Scientist: The target is the T6SS transcription factor RovC-like DNA binding domain-containing protein from Alphaproteobacteria: MTAQQRRRLKNMLRAVDGRMNHADYREIAEVIFGVERVAAEPWKTSALRDAVLDLVKDGFAMINGGYRKLLRHRRRN

The starting design is an 84-residue minibinder: QSPMVQAAKFKNKKARKKAMRELAEIYDHYASLILKVILGEDDSEEAKVEKKRKILELLAEQRKELREKFKKDKAEADKVDAAQ

Backbone model:
């Protein structure tokens, strides 16, 4: 398992925890990426917003047994 | 509200950094435990059910520890704020 895959897995777990505690996606991004980086661009068009949406989706899929697909670092429609 | 999100809003900088560090340590501890469960080699449907059960259990334990630690950190941060 690569260091990049391990970092993504940790971020997915933080994203899932945030959603289970009713944090909005911007709040999750601030925890994962930092307040300053999130504030550097408009939230609605930020690549960080897209990253958090994917982390949440992949994190819940991982809990339901999809961890092998997530470790392949692939997006699927 | 997430304890980490709330700790990030503490007014006093030292209290904020301390709380965020302590909560991050709890996240890192449980991430290591959950990663071990995920990386187990058994792919059977029975193993997937057991892995899900264990992951949800660890997340519940993490949530409890985060709330307990945050409660202490919030009390200390409020005490510091009141002294200013």
């Amino acid at each position: 398992m690569t260091a990049q895959q391990r970092r993504r897995l940790k971020n997915m777990l933080r994203a899932v925890d945030g959603r289970m505690n009713h944090a909005d996606y911007r709040e999750i991004a601030e925890v994962i990426f930092g307040v300053e980086r999130v504030a550097a661009e408009p939230w609605k068009t930020s690549a960080l917003r897209d990253a958090v949406l994917d982390l949440v989706k992949d994190g819940f899929a991982m809990i339901n047994g999809g961890y092998r697909k997530l470790l392949r670092h692939r997006r699927r429609n | 509200q997430s304890p980490m999100v709330q700790a990030a809003k503490f007014k006093n900088k030292k209290a904020r950094k301390k709380a965020m560090r302590e909560l991050a340590e709890i996240y890192d501890h449980y991430a290591s435990l959950i990663l071990k469960v995920i990386l187990g080699e058994d792919d059977s449907e029975e193993a997937k059910v057991e892995k899900k059960r264990k992951i949800l259990e660890l997340l519940a334990e993490q949530r409890k520890e985060l709330r307990e630690k945050f409660k202490k950190d919030k009390a200390e941060a409020d005490k510091v704020d009141a002294a200013q």

Where do they meet?

Colleague: On a mostly helical face of the target. Binder helix 1 lies against target E27 and V31, and helix 3 reaches I63, N64 and Y67. Helix 2 covers the target's hydrophobic L9, L13 and M62 and its charged R14 and D17. Every structure and outcome here is a computational estimate, not a measurement.

Scientist: Should L66F, in binder helix 3, be considered a gain-of-binding variant?

Colleague: No, it is predicted to lose a great deal of binding. L66 only grazes target D17, and with phenylalanine no reliable complex emerges. So faint a contact doesn't explain the loss, though a rigid ring might disturb the binder's own packing.

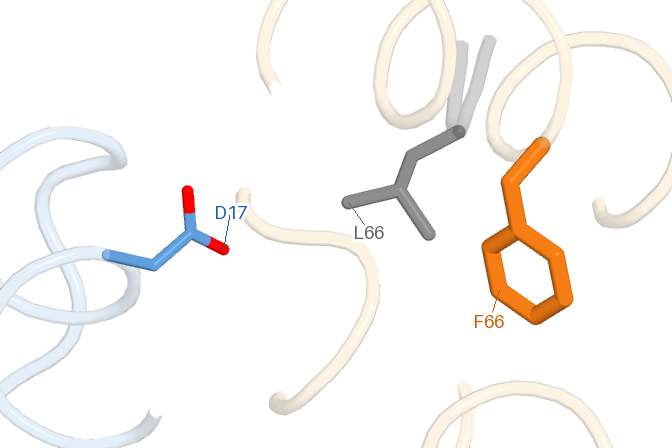
L66F near target D17, with the old side chain gray, the new one orange and target residues blue. Here and below, any dashes link polar atoms that lie close in one sampled model; the text goes by what most predictions agree on, which may be fewer bonds.

Scientist: Would V5R with D28W tighten or loosen the grip on the target?

Colleague: Loosen it sharply, by prediction. V5 in binder helix 1 rests against target E27, and D28 in helix 2 forms a salt bridge with target R14. The variant has no dependable pose. Tryptophan cannot keep that charge pair, but the bulkier arginine could also be responsible.

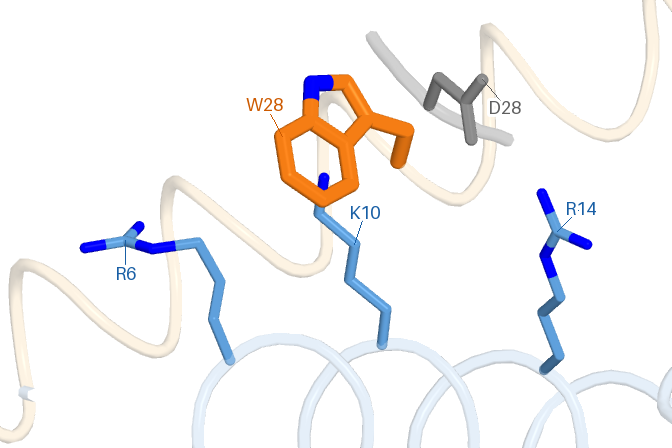
D28W overlaid on the earlier pose, with target R6, K10 and R14.

Scientist: Any binding penalty from L35K with I55L?

Colleague: Yes, a heavy predicted penalty. L35 in binder helix 2 nestles against target M1 and L9, while I55 in helix 3 just brushes target I63. The pair leaves the docking uncertain. A charge on that hydrophobic patch is the likelier cause, though neither edit is tested alone.

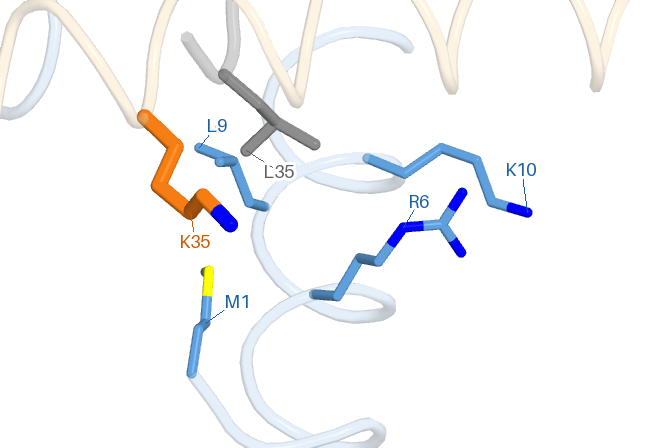
L35K beside target M1, R6, L9 and K10.

Scientist: Is R63E, in binder helix 3, harmful or helpful?

Colleague: Very harmful, apparently: the prediction no longer settles on a binding mode. R63 makes only glancing contact with target M20 and N21, which explains little. Reversing the charge may bring repulsion from target D17 nearby.

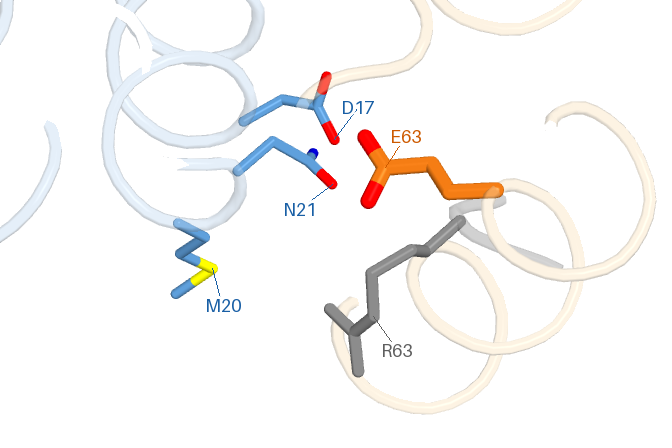
R63E overlaid on the earlier pose, with target D17, M20 and N21.

Scientist: Does Q62N with R63Q count as a gain-of-binding variant?

Colleague: No, computed binding falls steeply. These helix 3 residues sit at the fringe, Q62 by target D17 and R63 by M20 and N21, yet no credible complex remains. Both replacements of R63 remove a positive charge, so that charge may matter, although Q62N clouds the comparison.

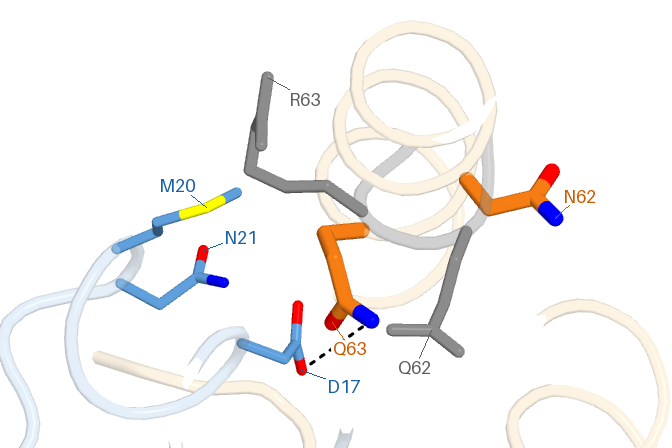
Q62N and R63Q near target D17, M20 and N21.

Scientist: Would A24S with L56I tighten or loosen the grip?

Colleague: Tighten it, in the prediction, so this variant becomes the baseline. A24 in binder helix 2 hardly reaches target R14, whereas the serine hydroxyl hydrogen-bonds to both K10 and R14. In helix 3, I56 touches target I63 as leucine does.

The pose also shifts. Binder Y27 gains contact with target K10 and L13, and binder A31 with L9. Binder D28 gives up its salt bridge to R14, and K51 and K52 lose their hydrogen bonds to target Y67 and N64. Serine is a plausible contributor, but the credit belongs to the pair.

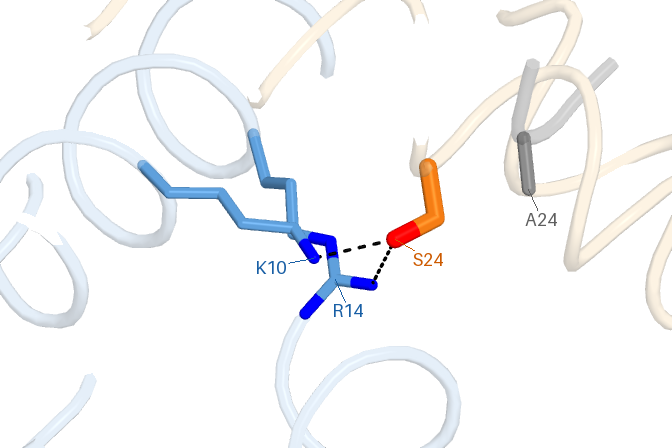
A24S beside target K10 and R14.

Scientist: Is there a binding penalty from Q1S with D28L?

Colleague: Yes, a severe one is predicted, with no trustworthy pose. Q1, in the binder's opening loop, skims target N21. D28 now forms a salt bridge with target K10, which leucine cannot do. Both hydrophobic replacements of D28 fare badly, suggesting that this basic patch prefers a polar partner, but each comes with another edit.

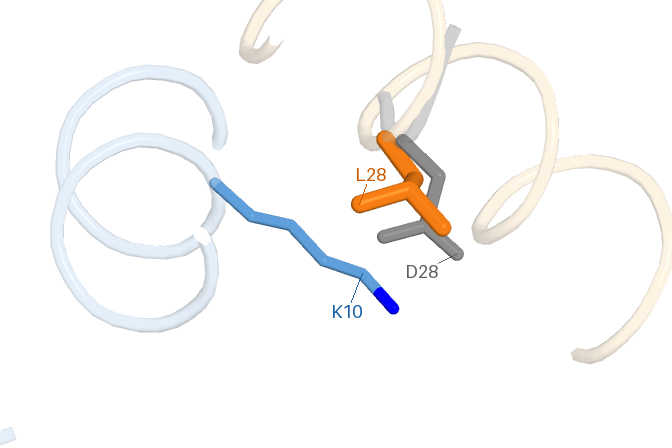
D28L overlaid on the earlier pose, with target K10.

Scientist: Is I56K harmful or helpful?

Colleague: Helpful, the prediction says, and it joins the baseline. I56 leans on target I63, while lysine scarcely touches it. Elsewhere, binder S32 gains a hydrogen bond to target R6, and D28 loses its salt bridge with K10. These contacts don't clearly explain the gain, but position 56 seems not to need a hydrophobic side chain.

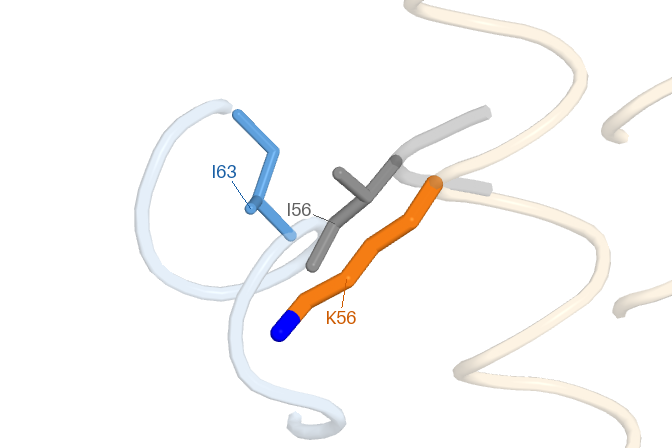
I56K beside target I63.

Scientist: Should Q1E with I34R be considered a gain-of-binding variant?

Colleague: No, it loses much of its predicted binding and has no convincing placement. Binder Q1 is marginal, next to target N21, but I34 in helix 2 sits against target L9 and L13. Burying arginine among leucines is probably costly, though Q1E may contribute.

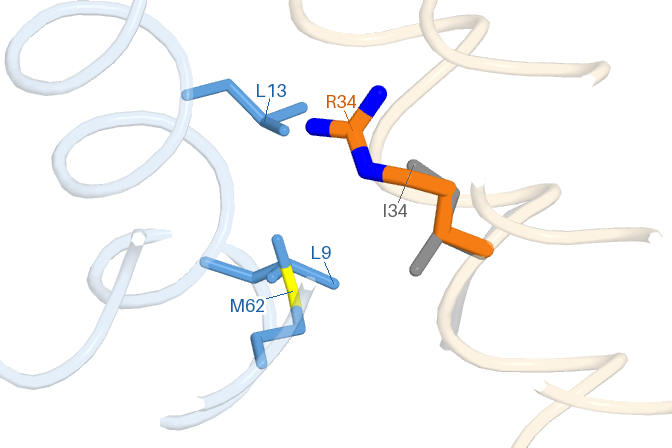
I34R overlaid on the earlier pose, with target L9, L13 and M62.

Scientist: Would K9D tighten or loosen the hold?

Colleague: Loosen it greatly, as modelled. K9 in binder helix 1 forms a salt bridge with target E27, and with aspartate the complex becomes unreliable. The likely reason is that an attractive pair turns into two facing negative charges.

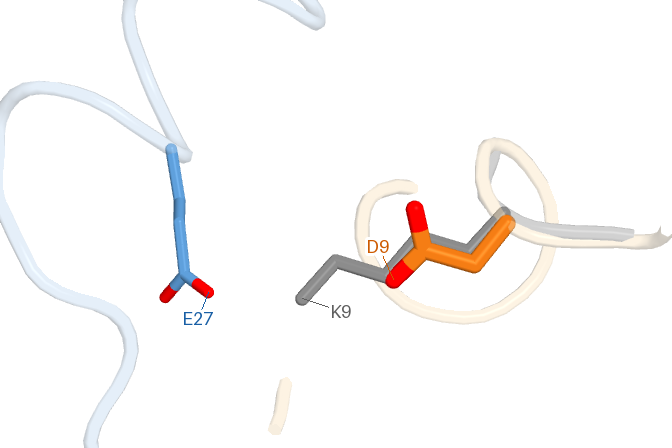
K9D overlaid on the earlier pose, with target E27.

Scientist: Any binding penalty from I38T?

Colleague: None; it's a predicted bonus, and the baseline takes it. I38 in binder helix 2 contacts target M62, Y67 and L71. Threonine keeps Y67 and L71 but lets go of M62. It is branched like isoleucine, only smaller and more polar, so it may fit this spot more easily.

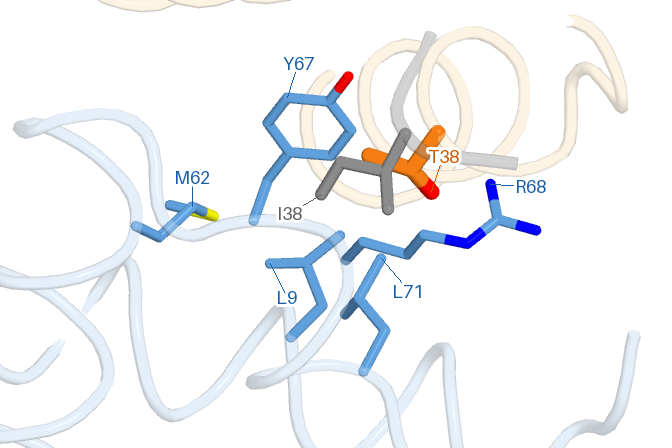
I38T among target L9, M62, Y67, R68 and L71.

Scientist: Is Y27W harmful or helpful?

Colleague: Distinctly harmful, with a large computed drop. Y27 in binder helix 2 lies across target K10, L13, R14 and D17, and hydrogen-bonds to D17. Tryptophan touches the same residues but lacks that bond. This suggests that the tyrosine hydroxyl supplies something a larger ring cannot replace.

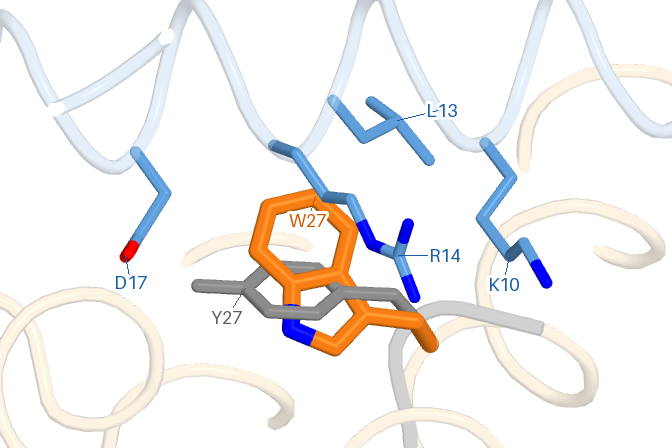
Y27W against target K10, L13, R14 and D17.

Scientist: Is K51M a gain-of-binding variant?

Colleague: No, predicted binding is far weaker. K51 in binder helix 3 rests on target Y67, and methionine yields no secure pose. It is similarly long and flexible, so the missing charge may be what counts, perhaps for the aromatic ring or for the binder's own structure.

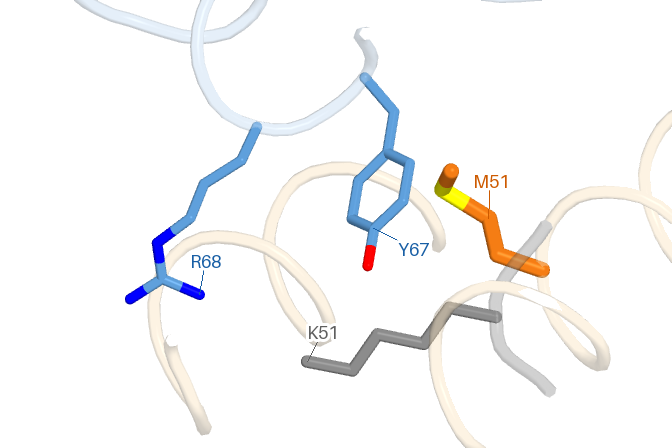
K51M overlaid on the earlier pose, with target Y67 and R68.

Scientist: Would M4Q with A31E tighten or loosen the grip?

Colleague: Loosen it considerably, the prediction indicates. M4 in binder helix 1 touches target R14 and V31, and glutamine keeps only V31. A31 in helix 2 fits against target L9 and K10; glutamate contacts L9 and R6, forming a salt bridge with R6.

Binder D28 also regains its bridge to K10, but I34 loses target L9, L35 loses R6 and K51 loses Y67. The new charge pairs seem not to repay the lost packing, whichever edit causes it.

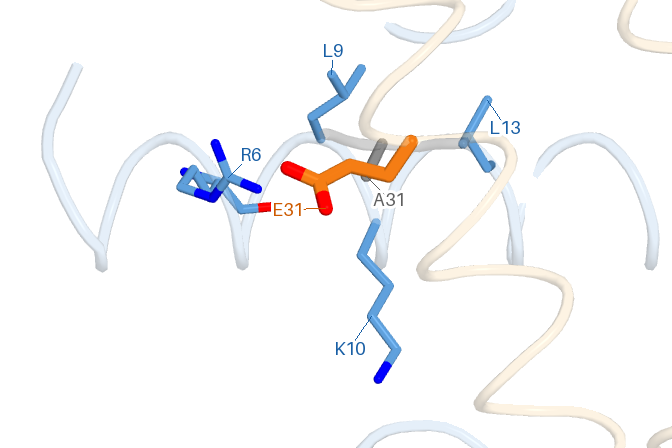
A31E beside target R6, L9, K10 and L13.

Scientist: Does S24T with L59N carry a binding penalty?

Colleague: Yes, a large predicted one, and the docking becomes doubtful. Binder S24 hydrogen-bonds to target K10, and L59 in helix 3 covers target I63. Threonine retains a hydroxyl but adds a branch, while asparagine removes a hydrophobic partner. Either could account for the loss.

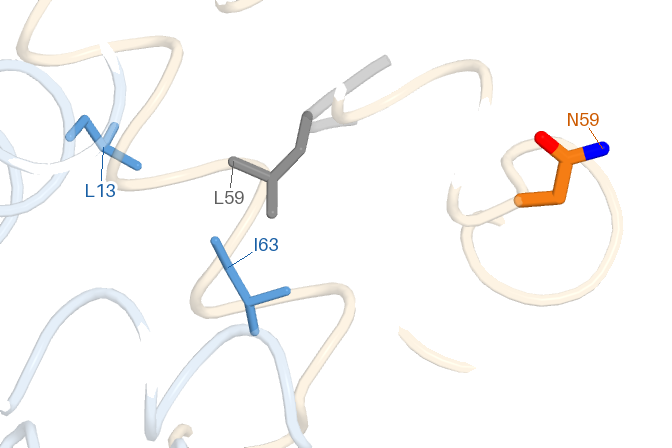
L59N overlaid on the earlier pose, with target L13 and I63.

Scientist: Is S2N with K52E harmful or helpful?

Colleague: Strongly harmful, according to the prediction. S2, in the binder's opening loop, makes a backbone-to-backbone hydrogen bond with target N21. Asparagine instead bonds to target D17, including its backbone, and touches G18. In helix 3, K52 contacts target G65, and glutamate adds Y67. Binder S24 gains a bond to target R14 as M4 loses touch with it. The contacts give no clear reason for such a drop.

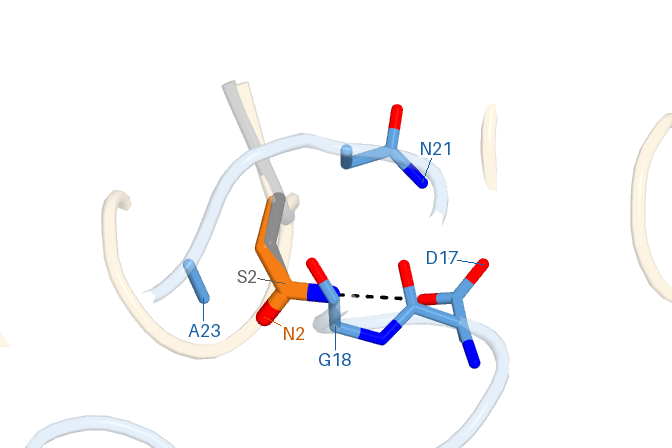
S2N near target D17, G18, N21 and A23.

Scientist: Should K51L be considered a gain-of-binding variant?

Colleague: No, it too is expected to bind far more weakly. Binder K51 lies against target Y67, and leucine, like methionine, gives no believable complex. With both edits made alone, hydrophobic bulk looks like a poor substitute for this lysine.

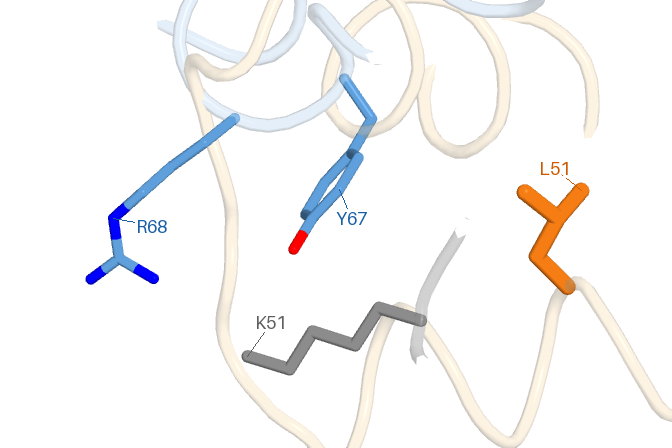
K51L overlaid on the earlier pose, with target Y67 and R68.

Scientist: Would A8L with S32A tighten or loosen the grip?

Colleague: Tighten it, by prediction, and both edits enter the baseline. A8 in binder helix 1 falls almost short of target V31, whereas leucine reaches E30, V31 and V35. In helix 2, S32 by now has little contact with target R6, and alanine settles against it. Broader nonpolar contact and alanine's preference for helices could both help, but their shares can't be separated.

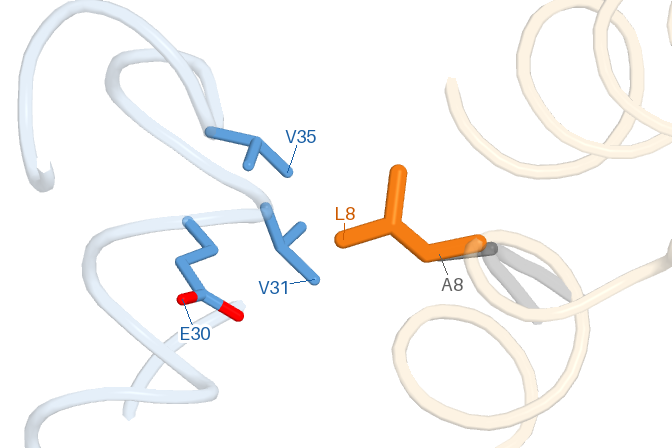
A8L against target E30, V31 and V35.

Scientist: Any binding penalty from T38I?

Colleague: Yes, a big computed penalty. Binder T38 now touches target Y67 and L70, and isoleucine trades L70 for M62. Binder S24 switches its hydrogen bond from target K10 to R14, D28 gains a salt bridge with R14, and K56 meets I63. Meanwhile, M4 loses R14 and Y27 loses K10. The larger side chain may nudge the whole interface, and threonine comes out ahead in both directions of this swap.

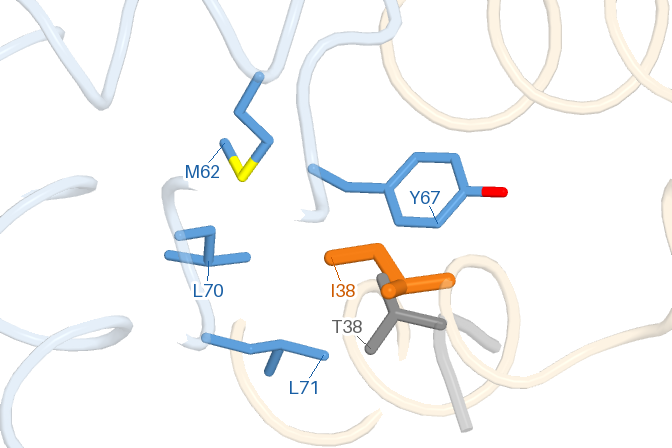
T38I among target M62, Y67, L70 and L71.

Scientist: Which design is best overall?

Colleague: The baseline carrying A8L, A24S, S32A, I38T and L56K. It is predicted to bind far better than the start, with a confidently modelled interface: QSPMVQALKFKNKKARKKAMRELSEIYDHYAALILKVTLGEDDSEEAKVEKKRKIKELLAEQRKELREKFKKDKAEADKVDAAQ

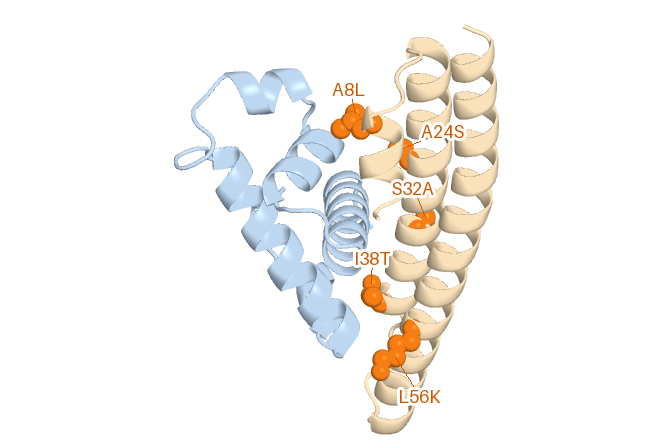
The final complex, with the target pale blue, the binder pale orange and side chains that differ from the start as orange spheres.

Scientist: So what does this target want from a binder?

Colleague: The predictions favor a helix 2 that matches both the hydrophobic and charged parts of the site. Binder Y27 spans target K10, L13 and R14 and hydrogen-bonds to D17. I34 covers target L9 and L13, L35 meets M1, and the small T38 fits by Y67 and L70. Polar S24 and acidic D28 face target K10 and R6, with alanines at 31 and 32 alongside.

On the flanks, they favor binder K9 opposite target E27, M4 and L8 against V31, K51 on Y67 and L59 on I63, while position 56 does well as lysine. Preferences drawn from paired edits remain tentative.

They argue against an acid at binder position 9 or 63, tryptophan at 27, isoleucine at 38, hydrophobic replacements at 51 and phenylalanine at 66. Less certainly, they disfavor charges at 31, 34 and 35 and hydrophobic residues at 28. Extra salt bridges or hydrogen bonds do not by themselves improve predicted binding.